Designing a minibinder against a putative CheW protein

A tryptophan, with its broad aromatic ring, sits on a strand of the target, a putative CheW protein from Halanaerobiales (the sequence may be a single domain of it). Nearby are valines, isoleucines and several charged side chains. An 82-residue minibinder meets this surface mainly with its own strands.

Target sequence: MQVSTEEKDVNLEARKQFVIFQLGEEEYGVSITNSKEIIKPTKITNVPNTPDYVLGVINLRGQIVPVVDLRKRFNIKGADTDKQRIITVEVKGNLIGLMVDGVNEVVWFEESKIESAPEVDTDIKQEYIAGIGKIDERLIVLIDLEKLLFEDKEIEASI

Starting binder: QEIKDMRILYTDKEDPELAVGYFKFGEYYYNFAIRKNDKKISIKLTKYDKNGKKLAKKYYELDPNIKLNYEKIKKILQELVQ

Co-folded model of the target and the binder:
Amino acid sequence: MQVSTEEKDVNLEARKQFVIFQLGEEEYGVSITNSKEIIKPTKITNVPNTPDYVLGVINLRGQIVPVVDLRKRFNIKGADTDKQRIITVEVKGNLIGLMVDGVNEVVWFEESKIESAPEVDTDIKQEYIAGIGKIDERLIVLIDLEKLLFEDKEIEASI
Amino acid sequence: QEIKDMRILYTDKEDPELAVGYFKFGEYYYNFAIRKNDKKISIKLTKYDKNGKKLAKKYYELDPNIKLNYEKIKKILQELVQ
């Protein structure tokens, strides 16, 4: 008889699955368990005195949601395109929009295909990396959303 | 058998241009990506075992005049995995 154990285990498959998106010519991922929806960019209301990667806020069905531009946050080369999307994520009860250059797919990473984040103290991108996923000769940077959203004081202030 | 535990993230609940997600069918797990433009509906479907090992990846194309929503997508995916 299947019971409440399945509810706790329902998230096991989801915890290893990532929404894969583009920032410039590189692929990044965030956990699908934090992801809520994908929306086309809509009017963003600018908030004064924020860094350029804090784009402002959007009104999502009556809820005010801050939007962070990940390409700008990571200083990645690229131009805005009609493929840009906002992935809404929820972390610690806070809903935030992530502006990305495009959404590709959802991928399940086999445990053996995820490597630890680099131990070398380098640039800011490595600080927010949860791991590196390998699939089909591709390396996908897996982002630690909690660190990104709550250890960047400018983003945290916008929540 | 029927699709279980389906989750979709899509750009619009009515006729989305992009839908991505996952579901379970039988003992297998699947990820999908569905893209729609004025020329076609494209579907990428990736099959996994219970440990997350990729078993197969398949591509399908459908008539772009098909209107997509949750129930239609589920029906289409159900037919593709049978």

All structures and effects here are computed predictions, judged at the interface rather than measured. Each design makes a few swaps in the template, the best binder so far. Swapped residues are always the binder's.

The first design, E17→D/Y22→L, is predicted to boost binding. The shorter acid at loop position 17 keeps the salt bridges to target K40 and R85. On strand 2, leucine still rests against target Q17 and I32 but no longer reaches A14. With no new contact, the gain is hard to explain. Both swaps enter the template.

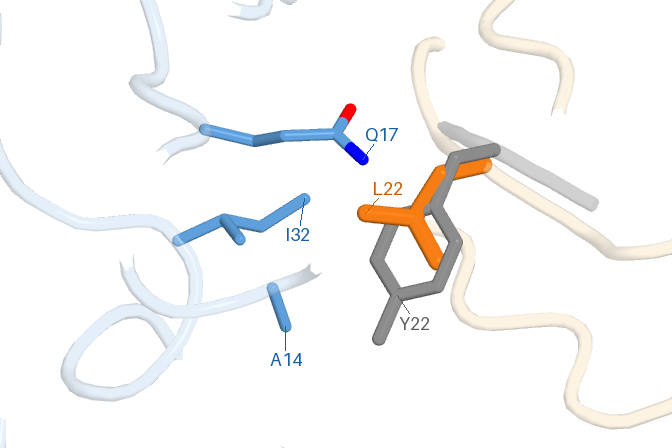
Y22→L beside target A14, Q17 and I32, with the old side chain gray, the new one orange and target residues blue. These views use one predicted model apiece and draw its polar contacts as dashes; some don't hold up in repeat predictions, and the text doesn't count them.

T11→I/Y48→R/K54→I ranks far worse. Loop position 11 lets go of target I38. On strand 4, arginine abandons target W108 for a salt bridge with D136, replacing the one made by the binder's K54. The pose shifts, and binder L9 and L22 lose target I32. The new charge pair seems poor compensation for this nonpolar contact.

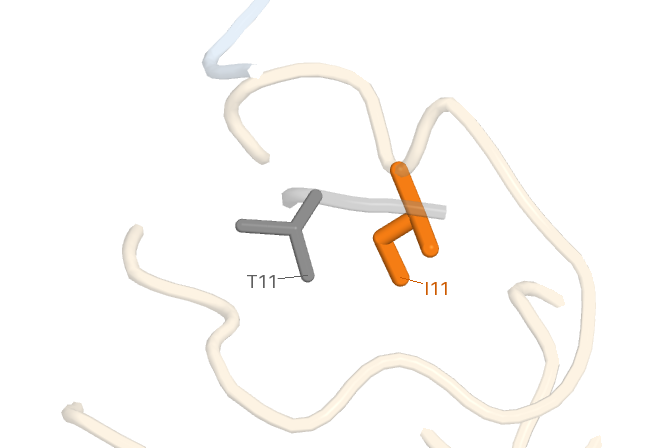
T11→I, with the old binder laid onto the new pose and no target residue near enough to draw.

G21→L/Y48→D is predicted to be very harmful, and the binder finds no reliable placement. Aspartate cannot cover target W108 as the tyrosine ring does, while leucine adds bulk where a strand 2 glycine only grazes target V106. Either could be responsible.

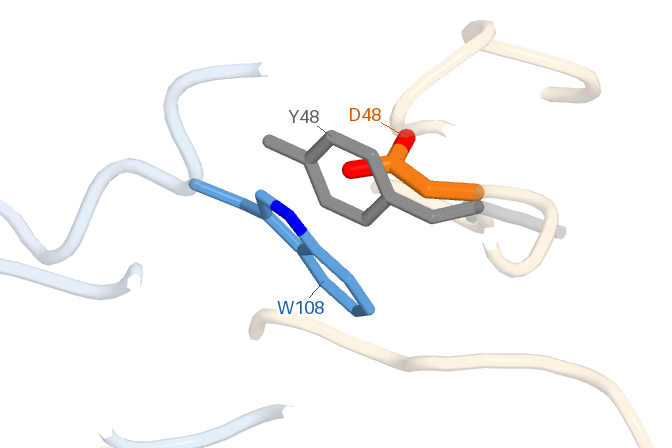
Y48→D near target W108, with the variant laid onto the template's pose.

With R7→M/N31→W/K54→R, predicted binding diminishes sharply and the pose becomes uncertain. In the template, R7 on strand 1 leans on target I32, while N31 on strand 3 lies against target V106 and hydrogen-bonds to its backbone. Tryptophan may be too large for that spot. The swap at 54 preserves the charge.

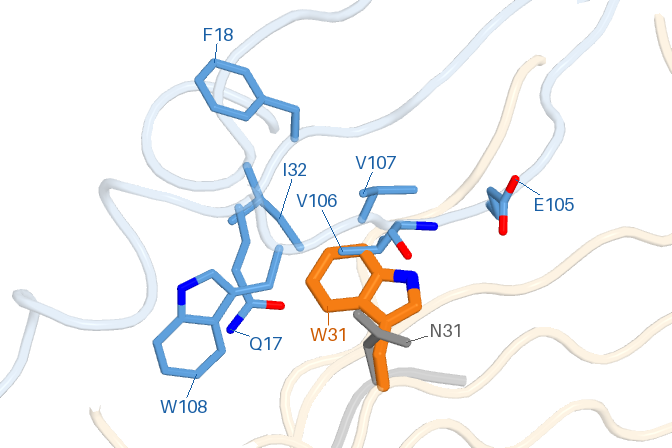
N31→W laid onto the template's pose, among target residues including Q17, V106 and W108.

Y10→D/N31→Y also ranks far worse, with no dependable pose. Binder Y10, on strand 1, only brushes target I38, so it has little direct contact to lose. Suspicion falls again on a ring replacing the small amide at 31, though the added charge at 10 could contribute.

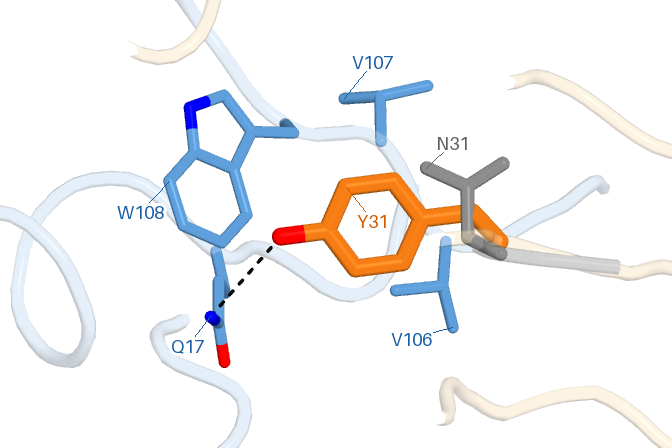
N31→Y with target Q17, V106, V107 and W108.

L22→E/K57→S is predicted to diminish binding greatly. Glutamate stays against target Q17 and I32, adding a hydrogen bond to Q17 and a salt bridge to R15. However, target D136 loses its bridges to both K57, on binder strand 5, and K54. Those losses, or the cost of placing a charge beside isoleucine, may outweigh the gains.

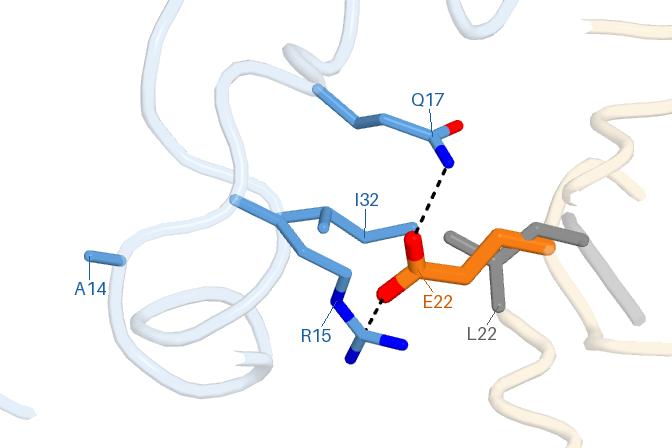
L22→E with target A14, R15, Q17 and I32.

L9→V/L18→W/Y29→R falls far below the template, and its placement is unreliable. Three nonpolar contacts change together: L9 on strand 1 spans target I32 and S35 through I38, L18 on strand 2 covers target V103, and Y29 on strand 3 meets target W108 and E13. No single swap can be blamed.

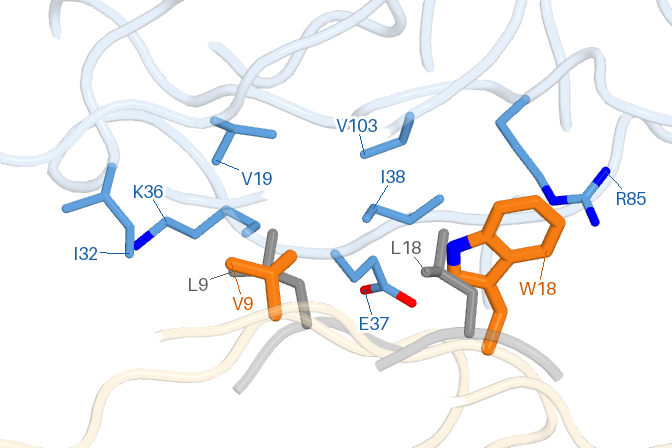
L9→V/L18→W among target residues including I32, I38 and V103.

L9→F/K24→I ranks worse. Phenylalanine reaches target V106 but gives up E37, and the pose shifts, drawing binder L22 away from target I32. Position 24, on strand 2, goes from no lasting contact to a faint one with target L12. The larger ring probably resettles the binder less comfortably.

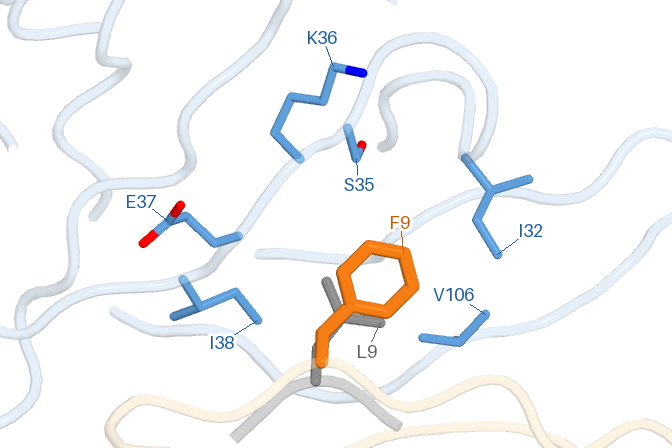
L9→F with target I32, S35 through I38, and V106.

A large drop in predicted binding follows D17→S/R35→H/D49→E. Serine cannot form the salt bridges to target K40 and R85. Histidine, shorter than the strand 3 arginine, loses the hydrogen bonds to the backbone of target V103 and N104. Position 49 stays marginal to target W108, so the two lost polar anchors are the likelier cause.

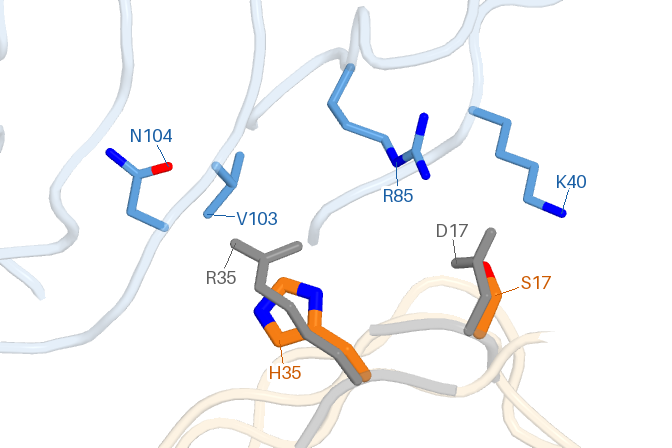
R35→H/D17→S with target K40, R85, V103 and N104.

Y10→W/T11→W/L18→W is predicted to be strongly harmful. Tryptophan at 18 extends beyond target V103 to I38 and R85, but those at 10 and 11 only skim I38. Meanwhile binder L9 loses target S35 and K36, and binder R7 slips off target I32. The added bulk seems to disturb the fit of strand 1.

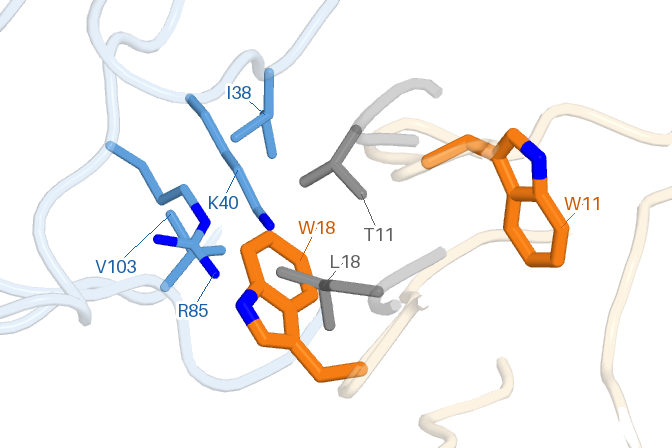
L18→W/T11→W with target I38, K40, R85 and V103.

K24→R/N51→Q/K54→Y is predicted to be harmless, ranking about level with the template, which is kept. Position 24 still has no steady partner, and loop position 51 stays at the fringe of target W108 and E110. Tyrosine at 54 gives up the salt bridge to target D136, suggesting that this bridge is dispensable.

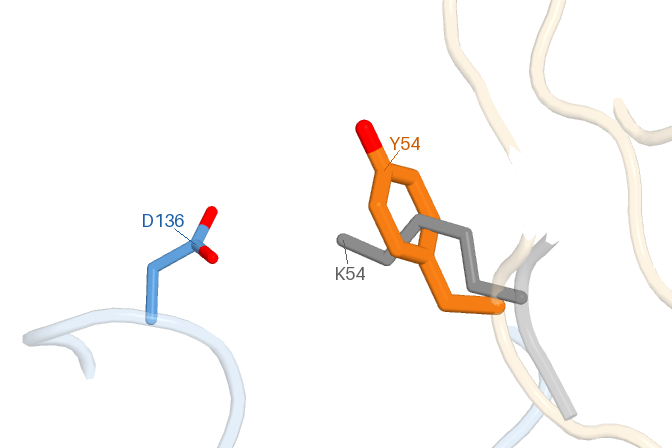
K54→Y near target D136.

A33→Y/K44→Q/K53→L ranks much worse. On strand 3, the small alanine fits against target E105, whereas tyrosine lies against N104, and binder R35 loses its hydrogen bonds to the target backbone. Glutamine on strand 4 also drops the salt bridge to target E105. Loop position 53 has little contact to give up.

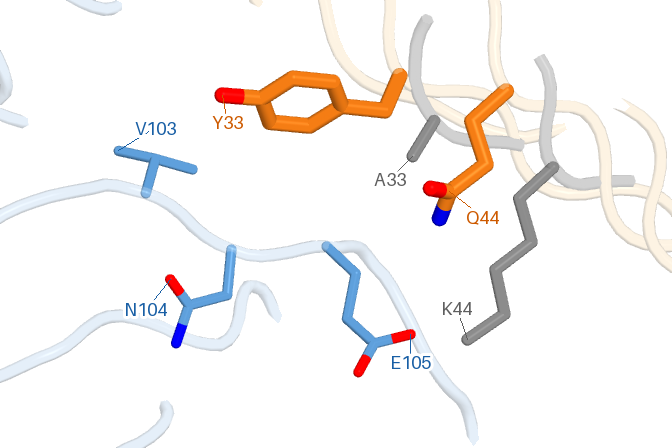
A33→Y/K44→Q with target V103, N104 and E105.

L22→A/A33→R is predicted to diminish binding. Alanine scarcely reaches target Q17 and I32, and the pose shifts. Arginine at 33 hydrogen-bonds to the backbone of target N104, but binder R35 again loses its bonds there and at V103. Both large replacements for A33 coincide with that loss, hinting that they crowd R35 out.

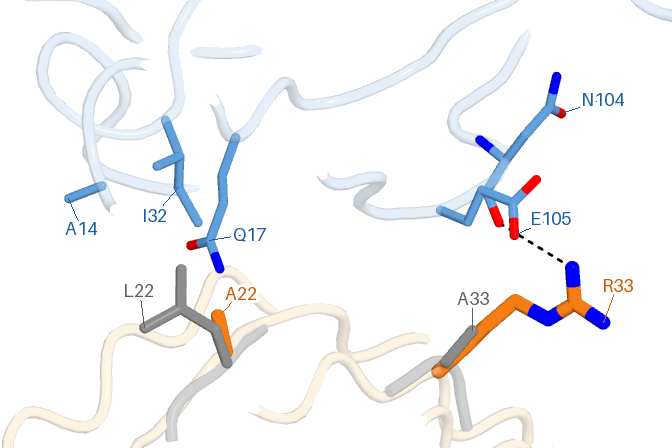
L22→A/A33→R with target A14, Q17, I32, N104 and E105.

For T11→Y/D49→V, the ranking is far worse and no trustworthy pose emerges. Binder D49, on strand 4, is only at the edge of target W108, whereas T11 sits against target I38. Since isoleucine and tryptophan also appear at 11 in poor designs, the compact threonine may suit this spot best.

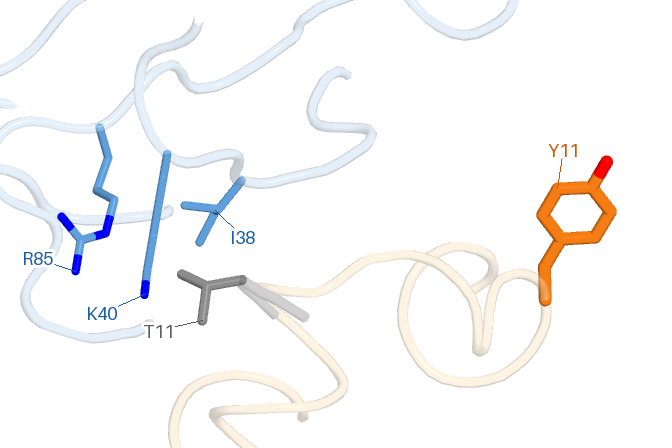
T11→Y laid onto the template's pose, with target I38, K40 and R85.

L9→I/D17→R is predicted to be very harmful, leaving the placement in doubt. Arginine brings a positive charge where aspartate pairs with target K40 and R85, so repulsion is plausible. Isoleucine branches nearer the backbone than leucine and may also fit less well along the target's S35 to I38 stretch.

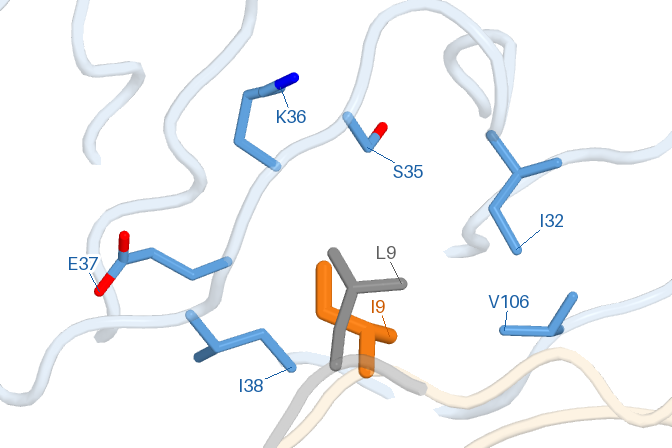
L9→I with target I32, S35 through I38, and V106.

R7→I/L18→F/G52→V ranks far worse. Isoleucine keeps contact with target I32, phenylalanine adds target I38 to V103, and loop position 52 remains peripheral. Yet the pose shifts, costing binder D17 its bridge to target R85 and binder L22 its contact with target I32. As with tryptophan, a wider reach from 18 comes with losses elsewhere.

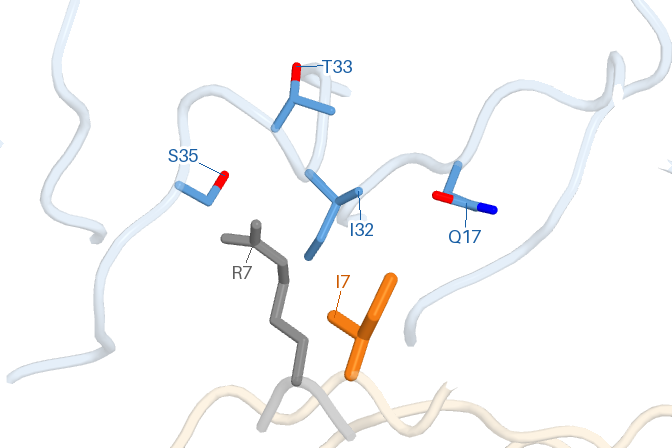
R7→I with target Q17, I32, T33 and S35.

Predicted binding diminishes steeply with L9→S/N31→M, and the model cannot settle on a pose. Serine offers little of leucine's nonpolar surface to target I32 and I38. Methionine lacks the amide that bonds to the backbone of target V106, a lack shared by both rings tried at 31.

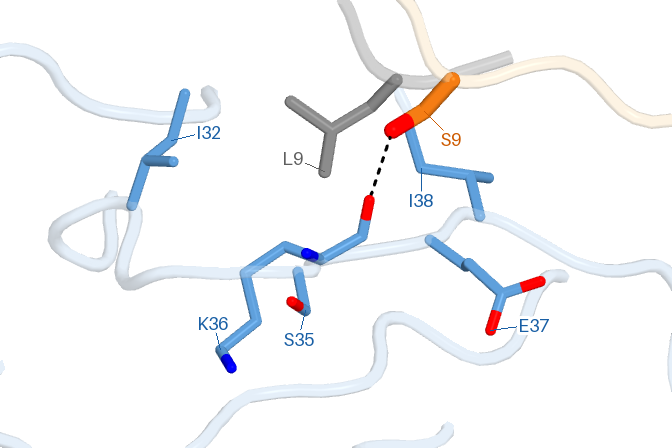
L9→S with target I32 and S35 through I38.

D5→N/K54→V/A56→G is predicted to be helpful. The neutral asparagine in a binder loop now touches target V10, where aspartate has no steady contact. Valine at 54 drops the bridge to target D136, and position 56 on strand 5 stays clear of the target. Binder Y48 gains a hydrogen bond to the backbone of target W108. The new contacts may explain the gain, though no swap is isolated. All three are carried forward.

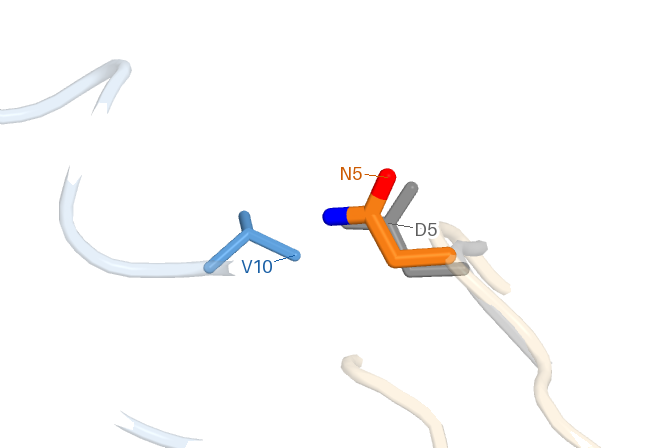
D5→N beside target V10.

This design is the best overall. It carries D5→N/E17→D/Y22→L/K54→V/A56→G, ranks far better than the start, and has a confidently predicted interface.

Final binder: QEIKNMRILYTDKEDPDLAVGLFKFGEYYYNFAIRKNDKKISIKLTKYDKNGKVLGKKYYELDPNIKLNYEKIKKILQELVQ

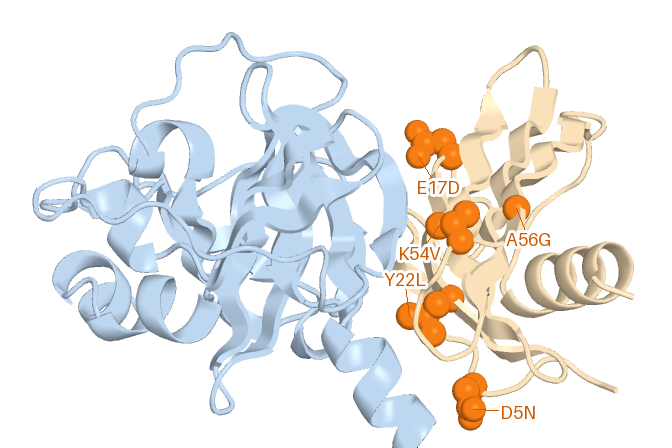
The final complex, with the target pale blue, the binder pale orange and side chains that differ from the start as orange spheres.

The predictions favor moderately sized nonpolar side chains over the target's hydrophobic surface: binder L9 along S35, K36 and I38, L18 on V103, V20 on V106, and L22 on Q17 and I32. Binder Y29 and Y48 supply aromatic rings for target W108, and a compact T11 suits target I38.

They also favor well-placed polar anchors. Binder R7 bonds to the target backbone at I32 and T33, N31 at V106, and R35 at V103 and N104. An acid at binder position 17 pairs with target K40 and R85, while binder K44 and K57 pair with target E105 and D136. A neutral amide at binder position 5 meets target V10, and position 54 needs no charge.

The changes to avoid, inferred from swaps tested only in combination, are replacing binder L9 or N31, enlarging positions 11, 18 or 33, removing the acid at 17, and putting a charge at 22 or 48. In these models, an extra contact seldom pays when it displaces an existing one.